# Side-chain swaps in a minibinder against a plant 14-3-3 protein

Target, a 14-3-3 domain-containing protein from Lithocarpus litseifolius: MAVAASAREENVYMGKLAEQAQRYEEMVEFMEKVSAAVKSKELTIEERNLLSVAYKNVIGARRALWRIISSIE

Starting minibinder, 81 residues: PRMTRRQREMIAALIVRMRKLLSLRSIPAEDRAELEDIYENFLDAIELVKESPNASPEVFDIIRDAWADEFDEFVERVRRR

Modelled complex:
Amino acid sequence: MAVAASAREENVYMGKLAEQAQRYEEMVEFMEKVSAAVKSKELTIEERNLLSVAYKNVIGARRALWRIISSIE
Amino acid sequence: PRMTRRQREMIAALIVRMRKLLSLRSIPAEDRAELEDIYENFLDAIELVKESPNASPEVFDIIRDAWADEFDEFVERVRRR
Repeated sequence: MAVAASAREENVYMGKLAEQAQRYEEMVEFMEKVSAAVKSKELTIEERNLLSVAYKNVIGARRALWRIISSIE
Repeated sequence: PRMTRRQREMIAALIVRMRKLLSLRSIPAEDRAELEDIYENFLDAIELVKESPNASPEVFDIIRDAWADEFDEFVERVRRR
């Protein structure tokens, strides 16, 4: 008998897909939803790592873009 | 989300450590540029979490820890040279 995935599990799955697609802004959105589901229990090690990866990549991409824009001007 | 007092203190402490190293005149330009990137990326990440209405306050801890690890790795690399 299959058990339906929770919204938290679905958001983790979607975060991983976004990472594979290099859509880091979307990855952040999904993983933030995971963080919002945590009330009295801690995020798992996997979830914490996905959050870290997501934020590092979003920030890195934004700053890389700013460097390119600055070089053209 | 709002930072707790403890989170503000932990984040401020990391900022102070980074700025103290940035104030050193003896840092090679290449290393200074890398440290500036780590520092600015950290500040930008904290601001992004502050503007994310759906993130839990625990995300601040994750961000602080991730950048503390990157900073510590940077310090170790510089010390080995």

The target site was mostly helical. Leu51, Tyr55 and Ile59 formed a hydrophobic patch, bordered by basic Lys56, Arg63 and Arg67 and by a more polar stretch around Glu32 and Ser35. The binder met it with helices 2 and 3 and their connecting loop.

All structures, and all verdicts on binding, were computed rather than measured. Each round began from the parent, the best design so far.

## Round 1: Asp44Val, Ile62Asp, Trp67Gln

These swaps brought a large predicted loss, and the binder could not be placed reliably. In the parent, Asp44 had paired with target Arg63, Ile62 had packed against target Leu51 and Ser52, and Trp67 against target Lys56. Burying a charge beside leucine was plausibly costly, though no swap was tested alone.

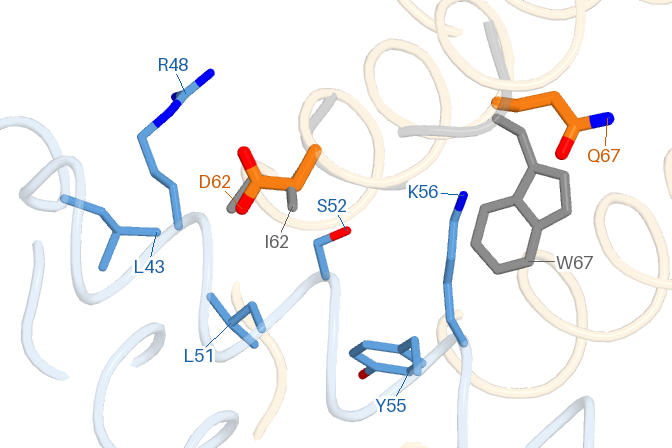
Ile62Asp and Trp67Gln overlaid on the parent's pose near target Leu51 and Lys56, with old side chains gray, new ones orange and target residues blue. Here and below, any dashes link polar atoms that lie close in one sampled model; the text counts only contacts that most of the models share.

## Round 2: Asn41Asp, Asn54Tyr

This pair was predicted to bind better and became the parent. Binder position 41 traded a hydrogen bond to target Arg63 for a salt bridge. Tyr54 lay against target Glu32 and Lys33, where asparagine had only grazed the surface. Charge pairing, a ring resting on long side chains, or both may have helped.

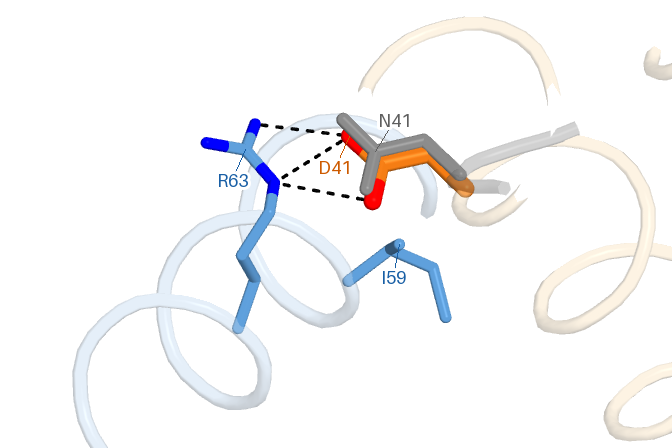
Asn41Asp beside target Ile59 and Arg63.

## Round 3: Asp41Glu, Ala55Lys

The modelled interaction got weaker. Binder Glu41 still touched target Ile59 and Arg63 but lost the salt bridge, suggesting that its extra methylene misplaced the charge. Lys55 gave up alanine's contact with target Glu32.

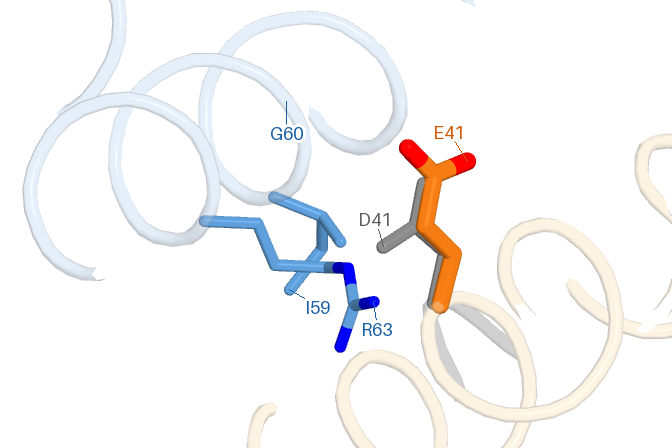
Asp41Glu near target Ile59 and Arg63.

## Round 4: Glu40Leu, Leu48Tyr

Predicted binding was about level, so the parent stayed. Leu40 reached target Arg63, and Tyr48 spread from target Tyr55 onto Val58, Ile59 and Arg62. Losses elsewhere, including binder Tyr54 against target Glu32, may have offset the added packing.

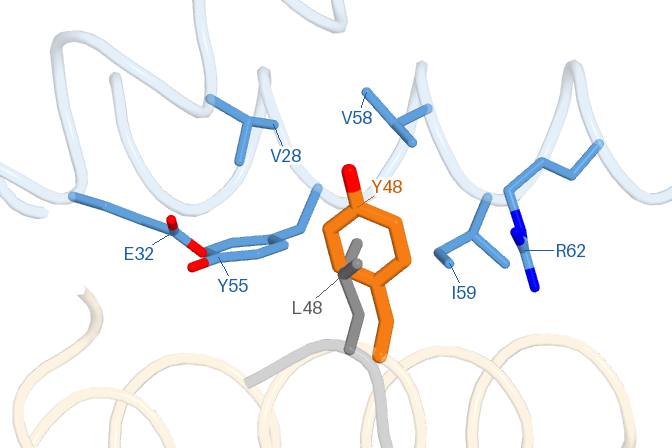
Leu48Tyr among target Tyr55, Val58, Ile59 and Arg62.

## Round 5: Asp44Leu, Tyr54Arg, Trp67Tyr

The variant was far inferior by the score. Arg54 only brushed the target, despite acidic neighbors, where tyrosine had rested on target Glu32 and Lys33. Leu44 added contact with target Arg63 and Tyr67 stayed on target Lys56, making the loop a plausible source of the loss.

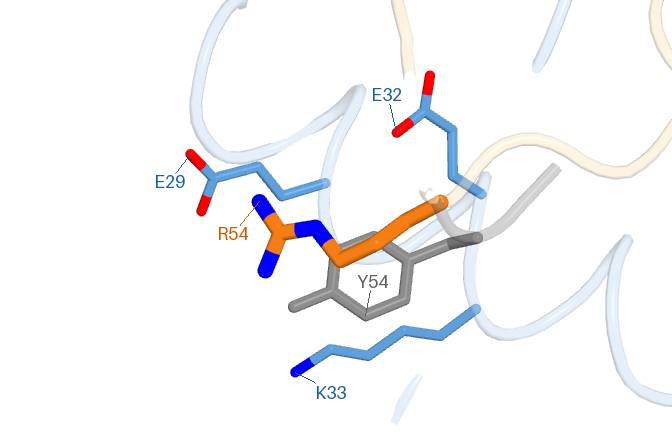
Tyr54Arg facing target Glu29, Glu32 and Lys33.

## Round 6: Asp44Glu, Leu48Tyr

The modelled interaction hardly changed, and neither swap was kept. Glu44 formed a salt bridge with target Arg62 and Tyr48 again covered more surface, while binder Ser56 lost its backbone hydrogen bond to target Ser35. Extending toward Arg62 again brought no net benefit.

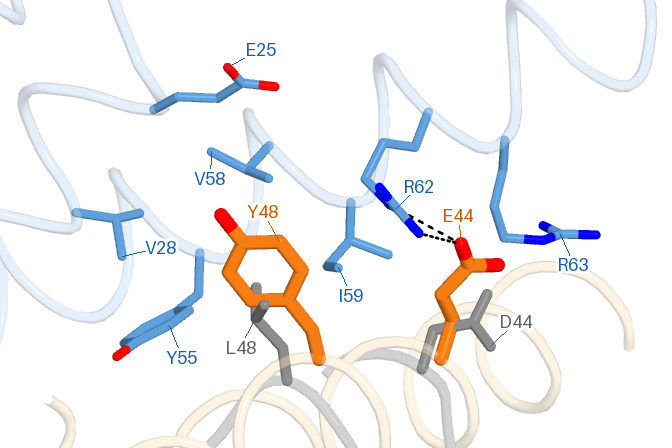
Leu48Tyr and Asp44Glu near target Tyr55, Ile59 and Arg62.

## Round 7: Asp44Glu, Ser56Val, Glu73Ala

This trio was predicted to bind far worse. Val56 replaced serine's hydrogen bonds to target Ser35 with packing against Ser35 and Ala36. Glu44 remained on target Ile59, and binder position 73 had no lasting contact before or after. These modest changes did not explain so large a drop.

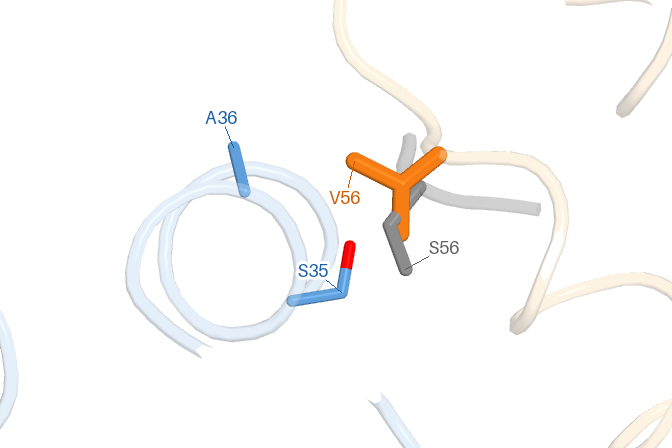
Ser56Val beside target Ser35 and Ala36.

## Round 8: Ala55Thr, Glu58Asn, Glu70Tyr

A large predicted loss followed, with no dependable model of the complex. The original residues had touched target Glu32, Leu43 and Lys56, respectively. Neutral tyrosine could not reproduce Glu70's salt bridge to that lysine, one possible cause.

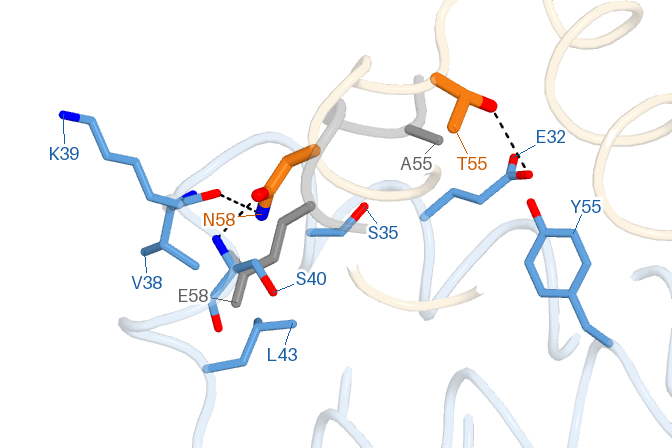
Glu58Asn and Ala55Thr near target Glu32, Ser35 and Leu43.

## Round 9: Val49Met, Ala55Asn, Ala66Gln

The modelled interaction got much weaker. Met49 stayed on target Tyr55 and Gln66 settled against target Ser52, but Asn55 left target Glu32. Binder Asp37 also lost its salt bridge to target Arg67, and Ser56 its backbone hydrogen bond to target Ser35. New contacts elsewhere apparently could not compensate.

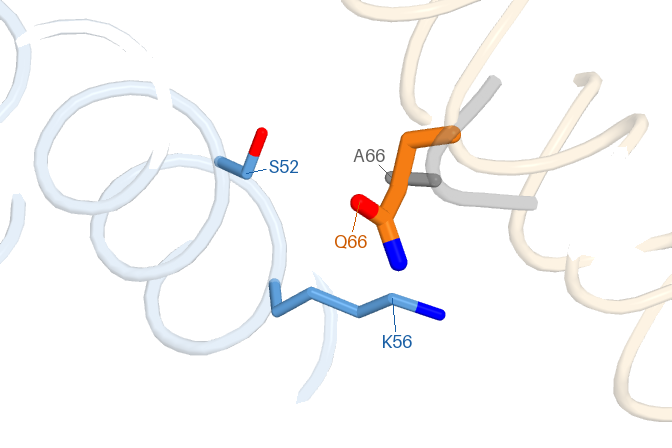
Ala66Gln next to target Ser52 and Lys56.

## Round 10: Asp41Trp, Ser56Val, Val59Phe

By the score this design was far inferior, and its placement was uncertain. Trp41 removed the charge that had paired with target Arg63, while Phe59 may have crowded target Tyr55, where valine had fitted. Val56's share was unclear.

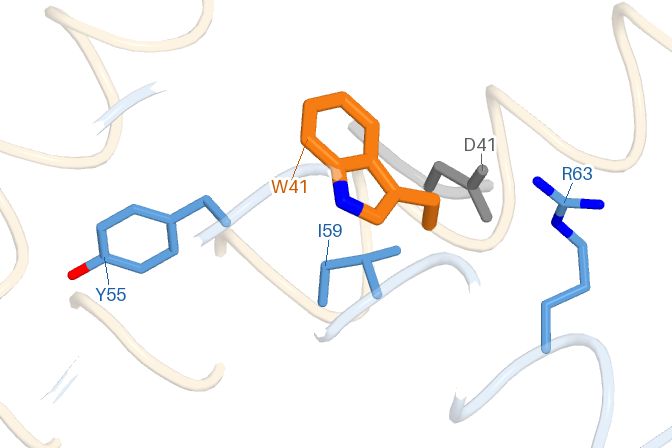
Asp41Trp overlaid on the parent's pose near target Tyr55, Ile59 and Arg63.

## Round 11: Asp41Phe, Val59Ala, Ile63Leu

Predicted binding fell sharply, again without a reliable pose. Phe41 could not form a salt bridge with target Arg63. Binder Val59 and Ile63 had both leaned on target Tyr55, so shrinking one and reshaping the other may have loosened that packing.

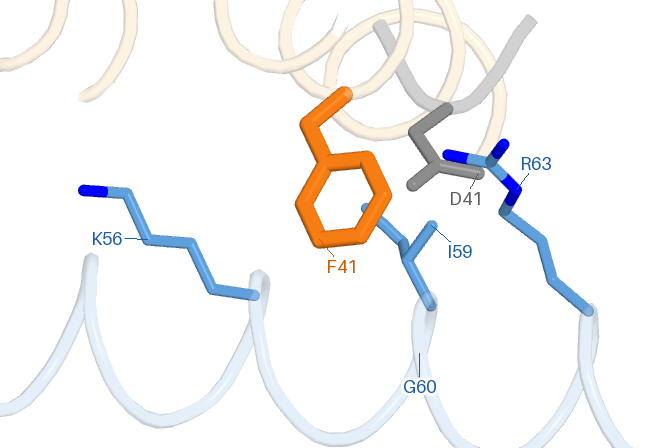
Asp41Phe near target Lys56, Ile59 and Arg63.

## Round 12: Met18Ile, Ser56Val, Val59Asn

The modelled interaction got stronger, and all three swaps were carried forward. Asn59 hydrogen-bonded to target Ser35 and Tyr55, whose hydroxyls valine could not satisfy. Val56 packed against target Ser35 and Ala36, while Ile18, like methionine, made no steady contact. Since Ser56Val had also appeared in two large losses, Asn59 was the likelier contributor, though it was not isolated.

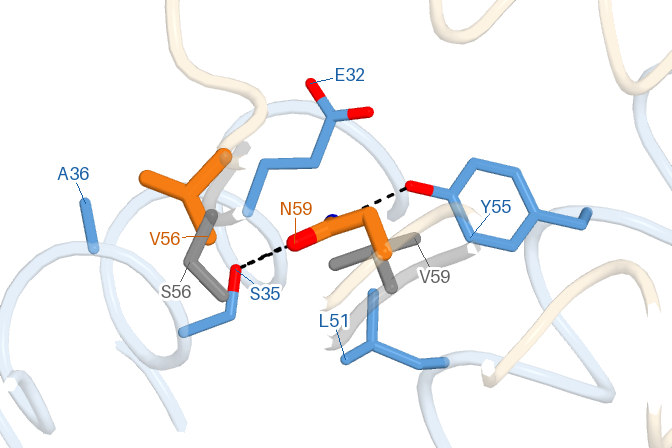
Val59Asn and Ser56Val with target Ser35, Ala36 and Tyr55.

## Round 13: Ala45Tyr, Ile62Asn

The pair was predicted to bind much worse and gave no trustworthy pose. Ala45 had sat against target Ile59, perhaps leaving no room for a ring. Ile62 had covered target Leu51, Ser52 and Tyr55, and as in round 1, a polar replacement probably suited that surface poorly.

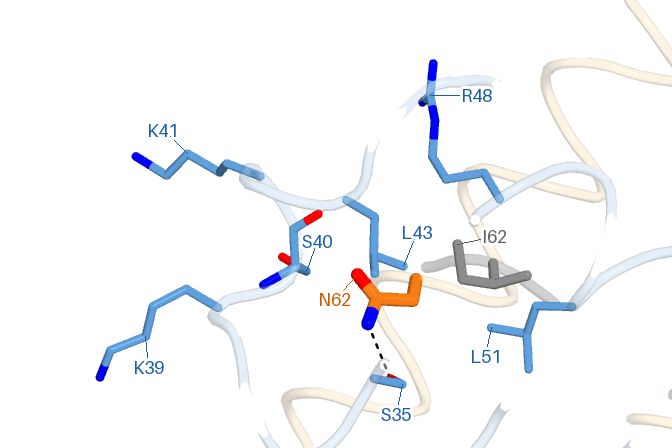
Ile62Asn near target Leu43, Arg48 and Leu51.

## Round 14: Asp41Asn, Ser52Asp, Val56Ser

The result was a predicted loss. Binder Asp52 put a negative charge beside target Glu32, formerly serine's hydrogen-bond partner, and probably repelled it. Asn41 reduced the salt bridge with target Arg63 to a hydrogen bond, and Ser56 scarcely reached target Ser35.

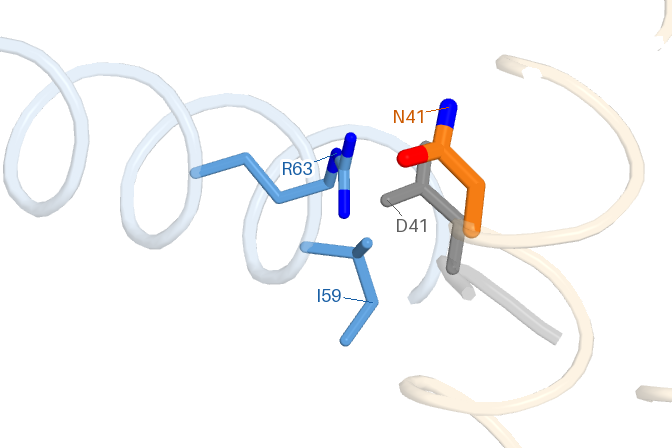
Asp41Asn beside target Ile59 and Arg63.

## Round 15: Ser52Pro, Tyr54Phe, Ala55Ser

These loop swaps were far inferior by the score and left the pose unresolved. Pro52 removed the hydroxyl that had bonded to target Glu32 and may have distorted the loop. Phe54 kept a ring, and Ala55 had only skimmed the target, but their effects could not be separated.

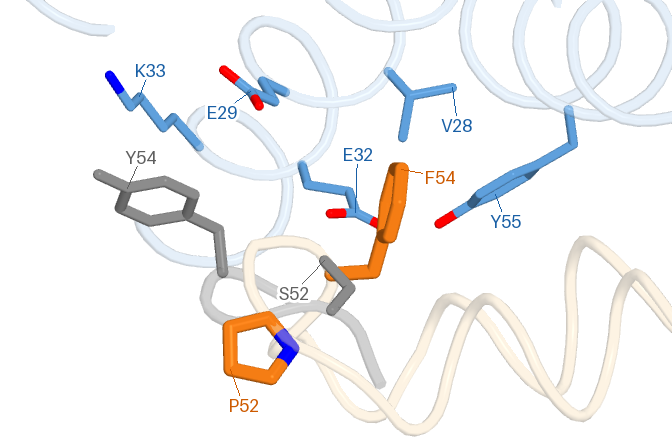
Tyr54Phe and Ser52Pro overlaid on the parent's pose near target Glu29, Glu32 and Lys33.

## Round 16: Asp37Ile, Asp44Asn, Glu58Gln

Removing these three acids gave a predicted gain and a new parent. Ile37 kept contact with target Arg63 but surrendered salt bridges to Arg63 and Arg67. Asn44 drew back from target Ile59, and Gln58 picked up target Leu43. The contacts did not readily explain the gain, although exposed salt bridges often contribute little because water competes for both partners.

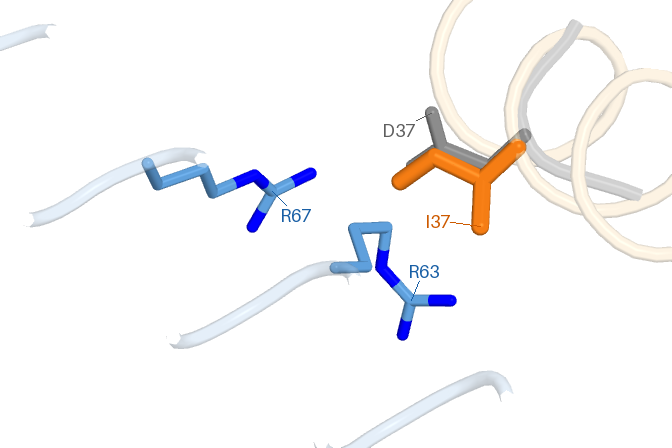
Asp37Ile beside target Arg63 and Arg67.

## Round 17: Leu48Arg, Gln58Lys, Asp65Gly

The modelled interaction became far weaker, with no convincing placement. Arg48 put a charge where binder leucine had covered target Tyr55 and Ile59, and Lys58 put another near target Leu43. Gly65 removed a salt bridge to the target's own Arg48 and may have destabilized helix 3.

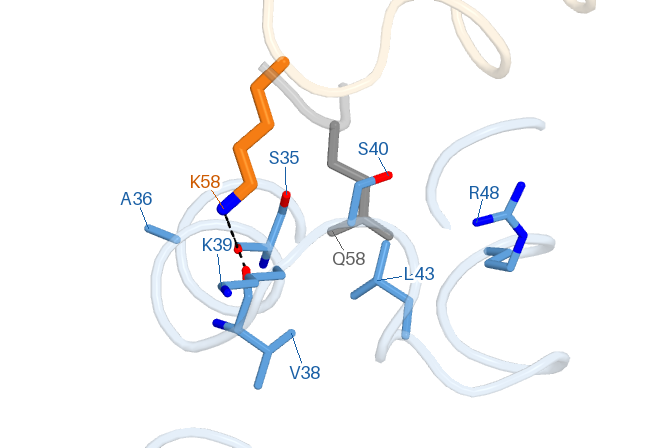
Gln58Lys near target Lys39, Leu43 and Arg48.

## Round 18: Leu48Lys, Tyr54Glu, Ala55Ser

This combination produced a large predicted loss and an uncertain pose. Lys48 again placed charge at a hydrophobic contact. Glu54 replaced the ring lying on target Glu29, Glu32 and Lys33 with an acid that both glutamates could repel. Ser55's role remained unknown.

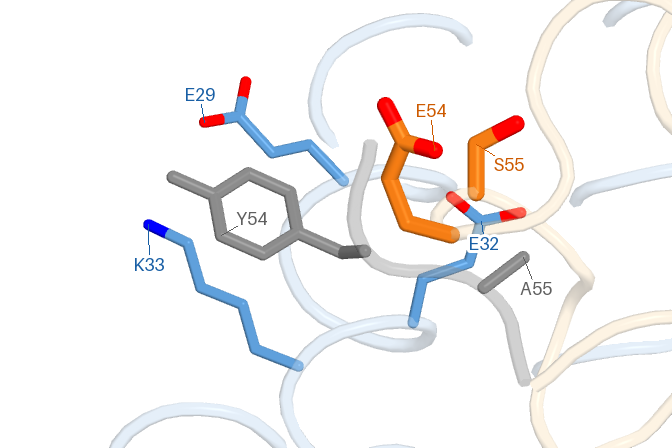
Tyr54Glu and Ala55Ser overlaid on the parent's pose by target Glu29, Glu32 and Lys33.

## Round 19: Asp41Glu, Ala55Glu, Asn59Leu

The variant was predicted to bind worse. Leu59 packed against target Glu32, Leu51 and Tyr55 but forfeited asparagine's hydrogen bonds. Glu41 again missed the salt bridge with target Arg63, and Glu55 found no steady partner. Added hydrophobic contact apparently did not repay the lost polar pairings.

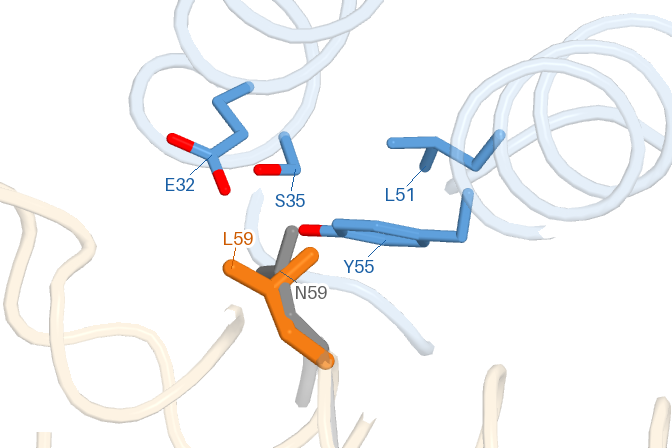
Asn59Leu among target Glu32, Ser35, Leu51 and Tyr55.

## The final design

The best design came from round 16 and was predicted to bind far better than the start, with a confidently modelled interface. It carried Met18Ile, Asp37Ile, Asn41Asp, Asp44Asn, Asn54Tyr, Ser56Val, Glu58Gln and Val59Asn.

Final sequence: PRMTRRQREMIAALIVRIRKLLSLRSIPAEDRAELEIIYEDFLNAIELVKESPYAVPQNFDIIRDAWADEFDEFVERVRRR

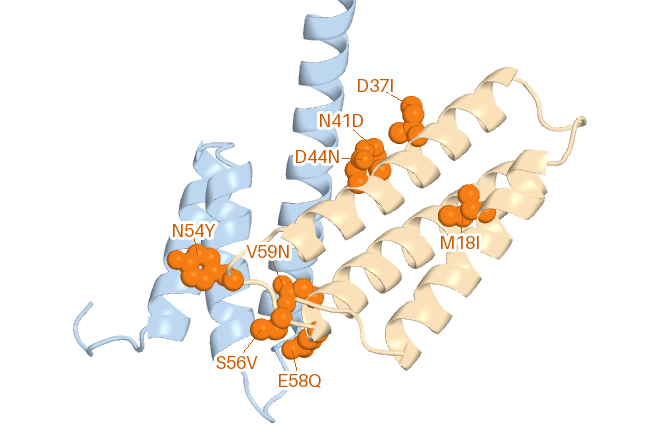
The final complex, with the target pale blue, the binder pale orange and changed side chains as orange spheres.

## What this target wants from a binder

The predictions favored a hydrophobic center, with binder Ala45, Leu48, Val49, Ile62, Ile63 and Trp67 covering target Leu51, Tyr55 and Ile59. Beside it, they favored a small amide, Asn59, bridging target Ser35 and Tyr55.

Around that center, the best model placed acids selectively: short Asp41 against target Arg63, Asp65 against target Arg48 and Glu70 against target Lys56. Binder positions 37, 44 and 58 could be neutral. In the loop, Ser52 bonded to target Glu32, Tyr54 laid its ring over target Glu29, Glu32 and Lys33, and Val56 covered target Ser35 and Ala36.

The predictions disfavored designs with a longer or aromatic residue at binder position 41, a positive charge at 48, an acid or proline at 52, a charge at 54, anything larger than alanine at 55, or a polar residue at 62. Because swaps always came in groups, these position-by-position preferences remain inferences.